The target is a PIN domain-containing protein from Alphaproteobacteria: MTTFIDSNVLIAILKKTEKIHDWAVKELEACKKEGPAVISDVVYSEVSVSLEDVEKVNAFISELGLERYPNNNDDAMFRAGRAHLQYRKNKGERTGTLPDFFIGAIAEVEDAPVMTNDVGRFKTYFPNVRLITPP

The starting binder is a nanobody (VHH): EVQLLESGGGEVQPGGSLRLSCAASGFTGIIALMSWYRQAPGKQREWVSTILSLGITNYAESVKGRFTISRDNAKNTLYLQMSSLRAEDTAVYYCAALIDRYDAPLPTYYWGQGTLVTVKP

Structure prediction before any mutation:
Amino acid sequence: MTTFIDSNVLIAILKKTEKIHDWAVKELEACKKEGPAVISDVVYSEVSVSLEDVEKVNAFISELGLERYPNNNDDAMFRAGRAHLQYRKNKGERTGTLPDFFIGAIAEVEDAPVMTNDVGRFKTYFPNVRLITPP
Amino acid sequence: EVQLLESGGGEVQPGGSLRLSCAASGFTGIIALMSWYRQAPGKQREWVSTILSLGITNYAESVKGRFTISRDNAKNTLYLQMSSLRAEDTAVYYCAALIDRYDAPLPTYYWGQGTLVTVKP
Repeated sequence: MTTFIDSNVLIAILKKTEKIHDWAVKELEACKKEGPAVISDVVYSEVSVSLEDVEKVNAFISELGLERYPNNNDDAMFRAGRAHLQYRKNKGERTGTLPDFFIGAIAEVEDAPVMTNDVGRFKTYFPNVRLITPP
Repeated sequence: EVQLLESGGGEVQPGGSLRLSCAASGFTGIIALMSWYRQAPGKQREWVSTILSLGITNYAESVKGRFTISRDNAKNTLYLQMSSLRAEDTAVYYCAALIDRYDAPLPTYYWGQGTLVTVKP
């Protein structure tokens, strides 16, 4: 079973002082025993905020045993746009498609859970996507 | 300043074993993970193994079952037990650590100077 990993989980692994650090490390290991742990390009970009360069980001991804989601799924990209449209109808202030919409859309199309520390927009815009969250 | 100091390299026959050590010092902060990398002559540096908190480990496919990574948290020391060594394991082995220093804005990687392992043909 494939599991999609949100950036807040990966950031928590980078920083041992994070409240959910131990959960993130343990739960990532658990999901890797059940199937691939996968990240989207948008999650790559978000993690890049915390590391110096491409080489360091690639090292981190490789060391955690993460796989990259291919960037050619038109159904997922269209679904992310639909979620953003709903967000605008709900008076959302952002003008660009939010990272959560890409992550949620990919997981929905792949019928796979998302591991995340922040359920907010996933519950609203992707209610059928199962979420793996800290206690 | 952060220092990672490798030791334990040397020459060994095919099928032999070596144990590498890496001592980390010179910082105040928290080590999120520690890793071994290697670079053979004329090749790109490649990842070998990582140990995370809680003792969780990960290995490159080429070394699974032959190499064992471990860590002594009290000494901030990383180990690599290598067994069933082959000629293609000949490389300089580098210790790396992802450290979230209390005096720095972002965690980042630090590298050691390397220790040479030669597996004679």

The site is largely helical, with adjoining loops. Target Glu63 is its focus, accepting hydrogen bonds from binder Ser35, Tyr37 and Tyr109 while lying against binder Trp47 and Thr50. The nanobody's CDR2 loop covers the target helix spanning His21 to Glu29, and CDR3 reaches target Leu14, Lys15 and the stretch around Ser50.

Residues are numbered sequentially along each chain, without an antibody scheme. All structures and binding effects here come from computation, not experiment. Each candidate is built on and compared with the incumbent, the best design so far.

## Candidate 1

N58M + L98V + Y109F is strongly disfavored by the calculation. In the incumbent, binder Asn58 and Tyr109 hydrogen-bond to target Glu63, and binder Leu98 rests against target Leu14 and Phe60. Losing polar groups or hydrophobic reach could matter, but the candidate cannot be placed reliably enough to tell.

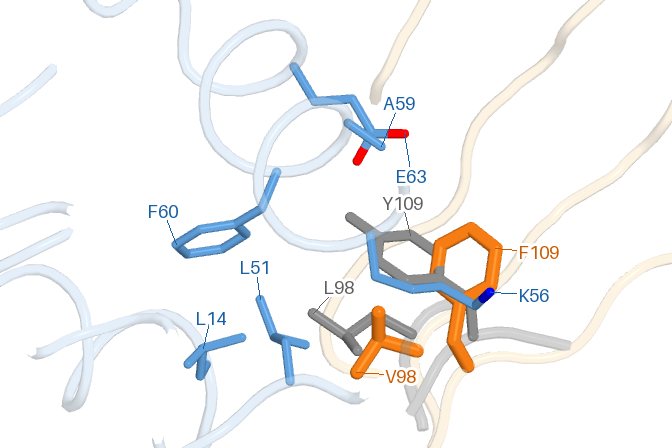
Y109F and L98V are overlaid on the incumbent's pose near target Leu14, Phe60 and Glu63, with old side chains gray, new ones orange and target residues blue. Here and below, any dashes link polar atoms that lie close in one sampled model; the text follows the consensus of the predictions, so the two can differ.

## Candidate 2

A32F + D100Y + P107Q is a far poorer predicted binder. Binder Ala32 and Asp100 originally just graze the target, and Pro107 meets target Lys15. Two new aromatic rings may crowd this edge, though there is no dependable model to check.

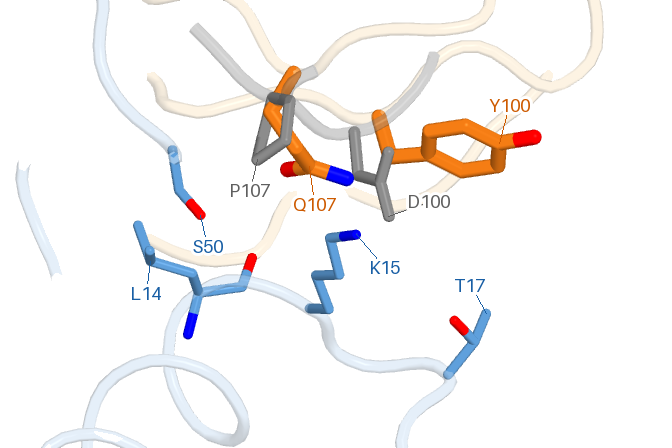
P107Q and D100Y are overlaid on the incumbent's pose beside target Leu14, Lys15 and Thr17.

## Candidate 3

The calculation heavily disfavors S35I + L54F + L98G. It removes the binder hydroxyl that bonds to target Glu63, enlarges the residue facing target Asp22 and Lys26, and deletes the binder's Leu98 side chain. The resulting pose is uncertain, and any of these could be responsible.

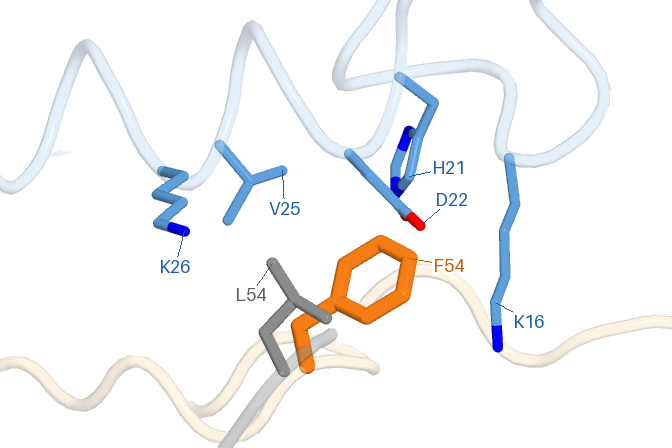
L54F is overlaid on the incumbent's pose near target Asp22, Val25 and Lys26.

## Candidate 4

S53F + L98V + Y109F also gives a much poorer predicted binder, with unresolved contacts. Phenylalanine cannot replace the hydroxyl of binder Ser53, a residue that hydrogen-bonds to target His21. The other two substitutions recur from candidate 1, which casts suspicion on them without isolating either.

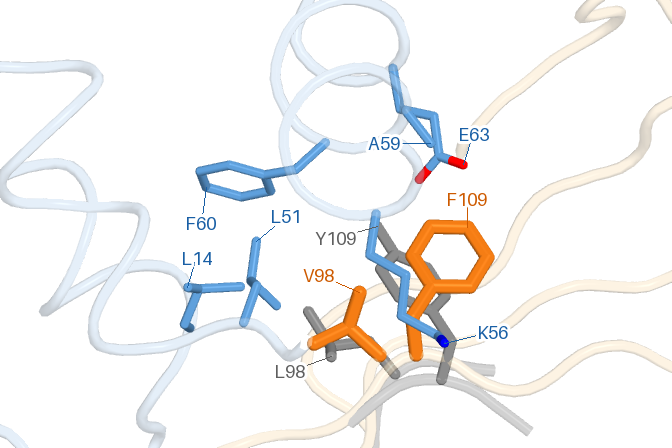
Y109F and L98V appear with target Leu14, Lys56, Phe60 and Glu63.

## Candidate 5

With L54K + N58E + L106I, predicted binding falls sharply. Binder Asn58 bonds to the backbone of target Glu63; glutamate lacks its donor group and brings negative charge toward an acidic residue. That is a plausible cost, but the new arrangement is unknown, and the binder's Leu54 and Leu106 contacts may suffer too.

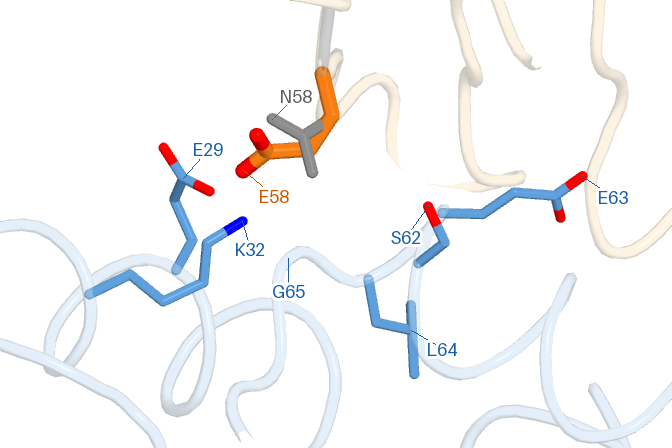
N58E is overlaid on the incumbent's pose near target Glu29, Lys32 and Glu63.

## Candidate 6

L52F + S53L + D100H is disfavored by a wide margin. Binder Leu52 originally touches target Leu64, with binder Ser53 bonded to target His21. Extra bulk at these neighboring positions might unseat CDR2, although no trustworthy pose emerges to show it.

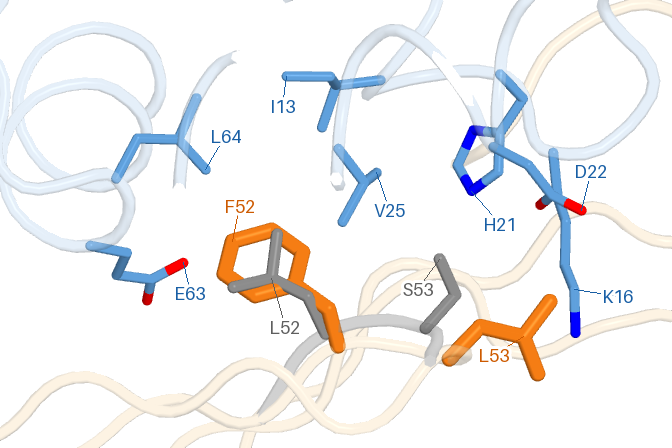
L52F and S53L are overlaid on the incumbent's pose near target His21, Val25 and Leu64.

## Candidate 7

L33V + N58Y + P107L leaves predicted binding about unchanged. Binder Val33 keeps the contact with target Phe60. Binder Tyr58 trades the bond to target Glu63 for packing against target Lys32 and Leu64. Binder Leu107 still meets target Lys15, adds target Leu14, and forms backbone hydrogen bonds with target Ser50 and Glu52.

Elsewhere, binder Asp100 gains a salt bridge to target Lys15, while binder Leu52 and Leu98 lose target Leu64 and Phe60, respectively. Gains and losses may cancel. The starting design remains the incumbent.

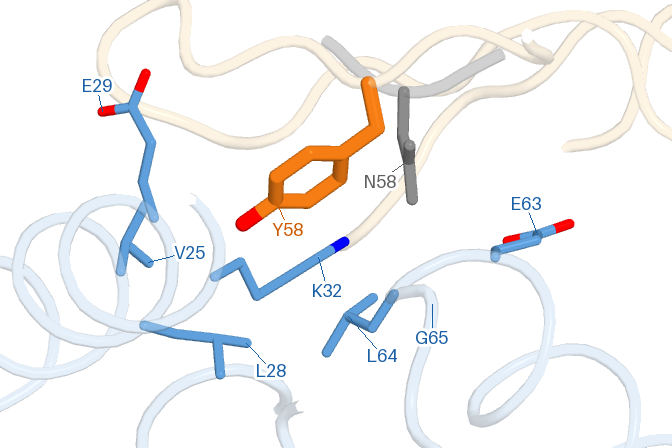
N58Y appears with target Lys32, Glu63 and Leu64.

## Candidate 8

S53F + I56Y + N58V is a far poorer predicted binder. Both hydrogen-bonding residues of CDR2 become nonpolar, and a large ring replaces binder Ile56 against target Val25 and Glu29. Without a reliable pose, lost bonds and crowding are both possible explanations.

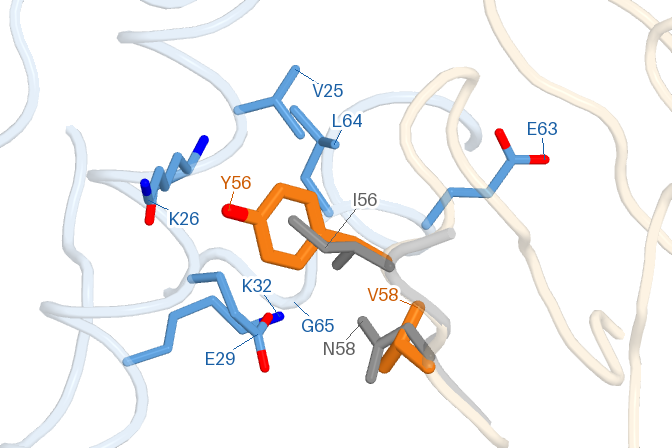
N58V and I56Y are overlaid on the incumbent's pose near target Val25, Glu29 and Glu63.

## Candidate 9

S35F + S53M + L54E is strongly disfavored, and its placement is unclear. The binder loses the serines bonded to target Glu63 and His21. It also gains a carboxylate where its Leu54 meets target Asp22, which could cause repulsion.

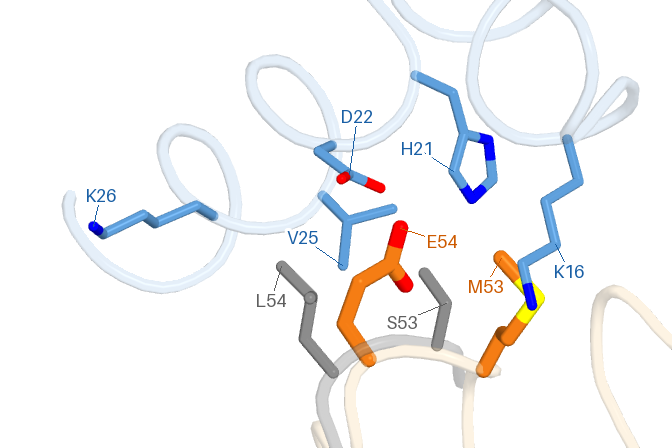
L54E and S53M are overlaid on the incumbent's pose near target His21, Asp22 and Lys26.

## Candidate 10

P107L alone is favored by the calculation and becomes the incumbent. Where proline touches target Lys15, leucine lies against target Leu14 and makes a backbone-to-backbone hydrogen bond with target Ser50. Proline has no backbone NH and restricts the chain, so replacing it probably helps CDR3 pair with the target backbone.

Binder Ala32 also settles against target Leu14 and binder Leu98 against target Leu51, while binder Leu52 leaves target Leu64. In candidate 7, then, L33V, N58Y or both apparently offset this benefit.

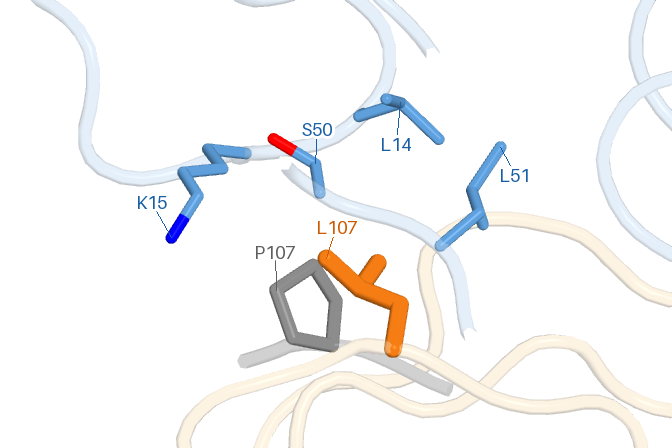
P107L appears with target Leu14, Lys15, Ser50 and Leu51.

## Candidate 11

Y109Q is roughly neutral in the calculation and is not kept. Glutamine retains the contact with target Lys56 but gives up those with target Ala59 and Glu63, plus a hydrogen bond to the target's Phe60 backbone. The contacts do not explain why this costs so little.

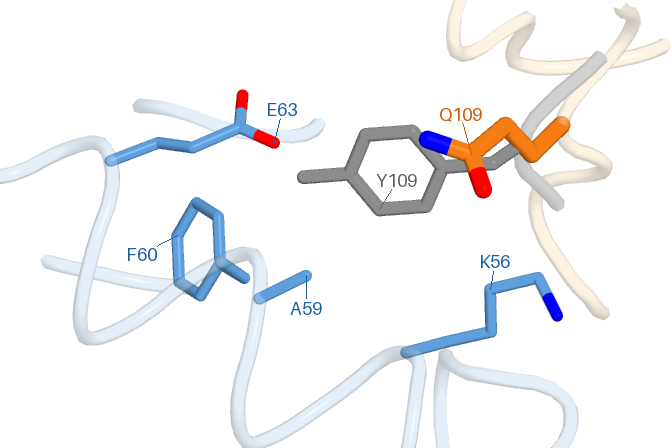
Y109Q appears with target Lys56, Ala59, Phe60 and Glu63.

## Candidate 12

T108S makes little predicted difference, so the incumbent stands. Serine preserves the hydrogen bond to target Glu52 but not the packing against it, suggesting that threonine's methyl group adds little.

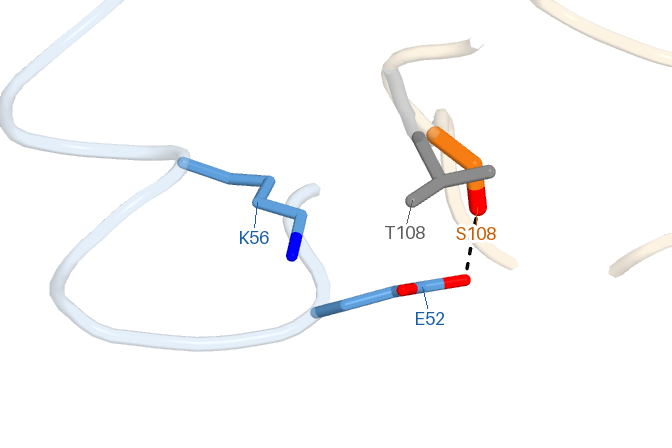
T108S appears with target Glu52 and Lys56.

## Candidate 13

L54G + L106P + T108N is a much poorer predicted binder, with no credible pose. Glycine removes the side chain lying against target Asp22 and Lys26. Proline replaces the binder leucine that meets target Ser50 and might distort the neighboring backbone bond. The third substitution alters the partner of target Glu52.

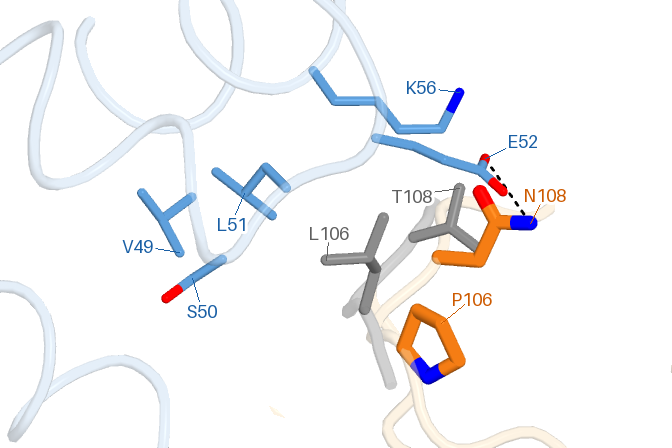
L106P and T108N appear with target Ser50, Leu51 and Glu52.

## Candidate 14

T108N by itself is about level with the incumbent and is not carried forward. Like serine, asparagine keeps the hydrogen bond to target Glu52 without the packing. This points to L54G, L106P or the combination as the trouble in candidate 13.

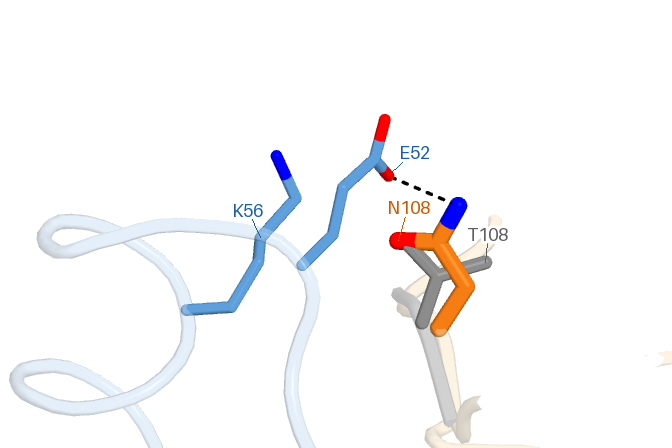
T108N appears with target Glu52 and Lys56.

## Candidate 15

I30S + I56V + L106E is a better predicted binder, and all three join P107L in the incumbent. Binder Ser30 still touches target Lys16, and binder Val56 still meets target Val25 and Glu29. Binder Glu106 keeps target Ser50 and adds target Leu51. Polar residues may suit binder positions 30 and 106, but the contacts change too little to explain the gain, and no substitution can be credited alone.

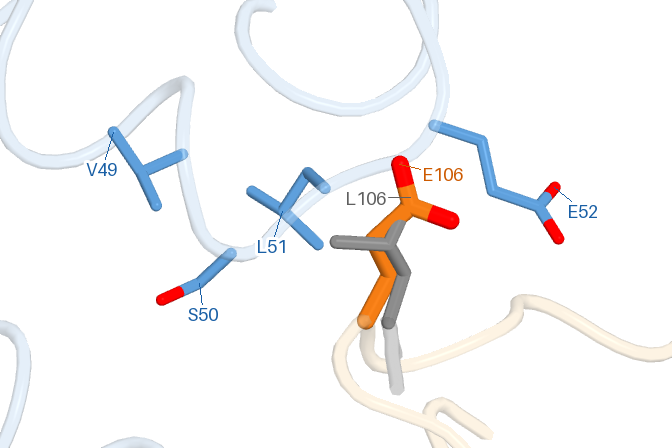
L106E appears with target Val49, Ser50, Leu51 and Glu52.

## Candidate 16

The calculation is indifferent to S35P, and the incumbent keeps its serine. Proline exchanges the hydrogen bond to target Glu63 for packing against it, while binder Leu54 takes over from Leu52 in touching target Val25. That bond seems dispensable when a compact residue fills the space.

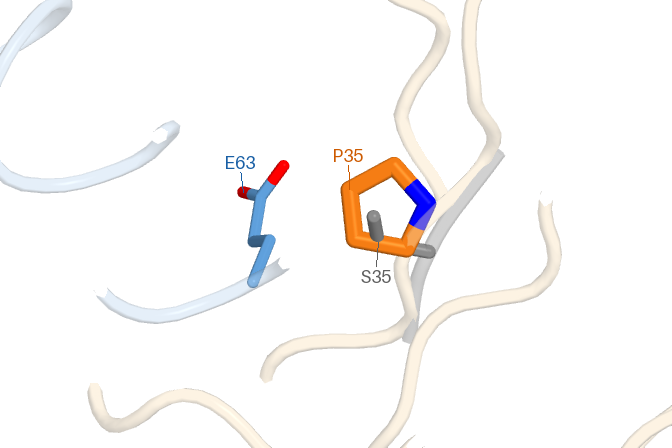
S35P appears with target Glu63.

## What the target wants

The best design is candidate 15, carrying I30S + I56V + L106E + P107L, a far better predicted binder than the start with a confidently modelled interface: EVQLLESGGGEVQPGGSLRLSCAASGFTGSIALMSWYRQAPGKQREWVSTILSLGVTNYAESVKGRFTISRDNAKNTLYLQMSSLRAEDTAVYYCAALIDRYDAPELTYYWGQGTLVTVKP

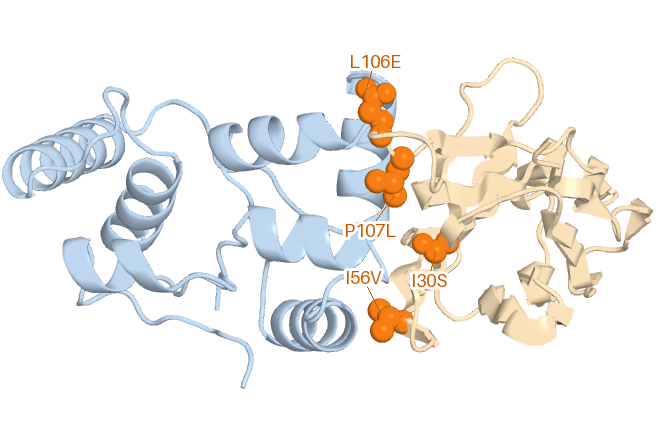
The whole complex shows the target in pale blue and the binder in pale orange, with I30S, I56V, L106E and P107L as orange spheres.

The predictions most clearly favor leucine at binder position 107, with hydrophobic contact to target Leu14 and a backbone bond to target Ser50. They also favor binder Ser30, Val56 and Glu106 as a set.

The favored interface surrounds target Glu63 with binder Ser35, Tyr37, Trp47, Thr50, Asn58 and Tyr109, combining hydrogen-bond donors with aromatic walls. It keeps small, polar binder Ser53 at target His21, acidic binder Asp100 at target Lys15, and leucines at binder positions 33, 52, 54 and 98. Most of these are never varied alone, so their individual importance is inferred.

The binder tolerates serine or asparagine at 108, glutamine at 109 and proline at 35. The predictions argue against combinations that put a large hydrophobic residue at 35 or 53, shorten Leu98, or replace Leu54 or Asp100.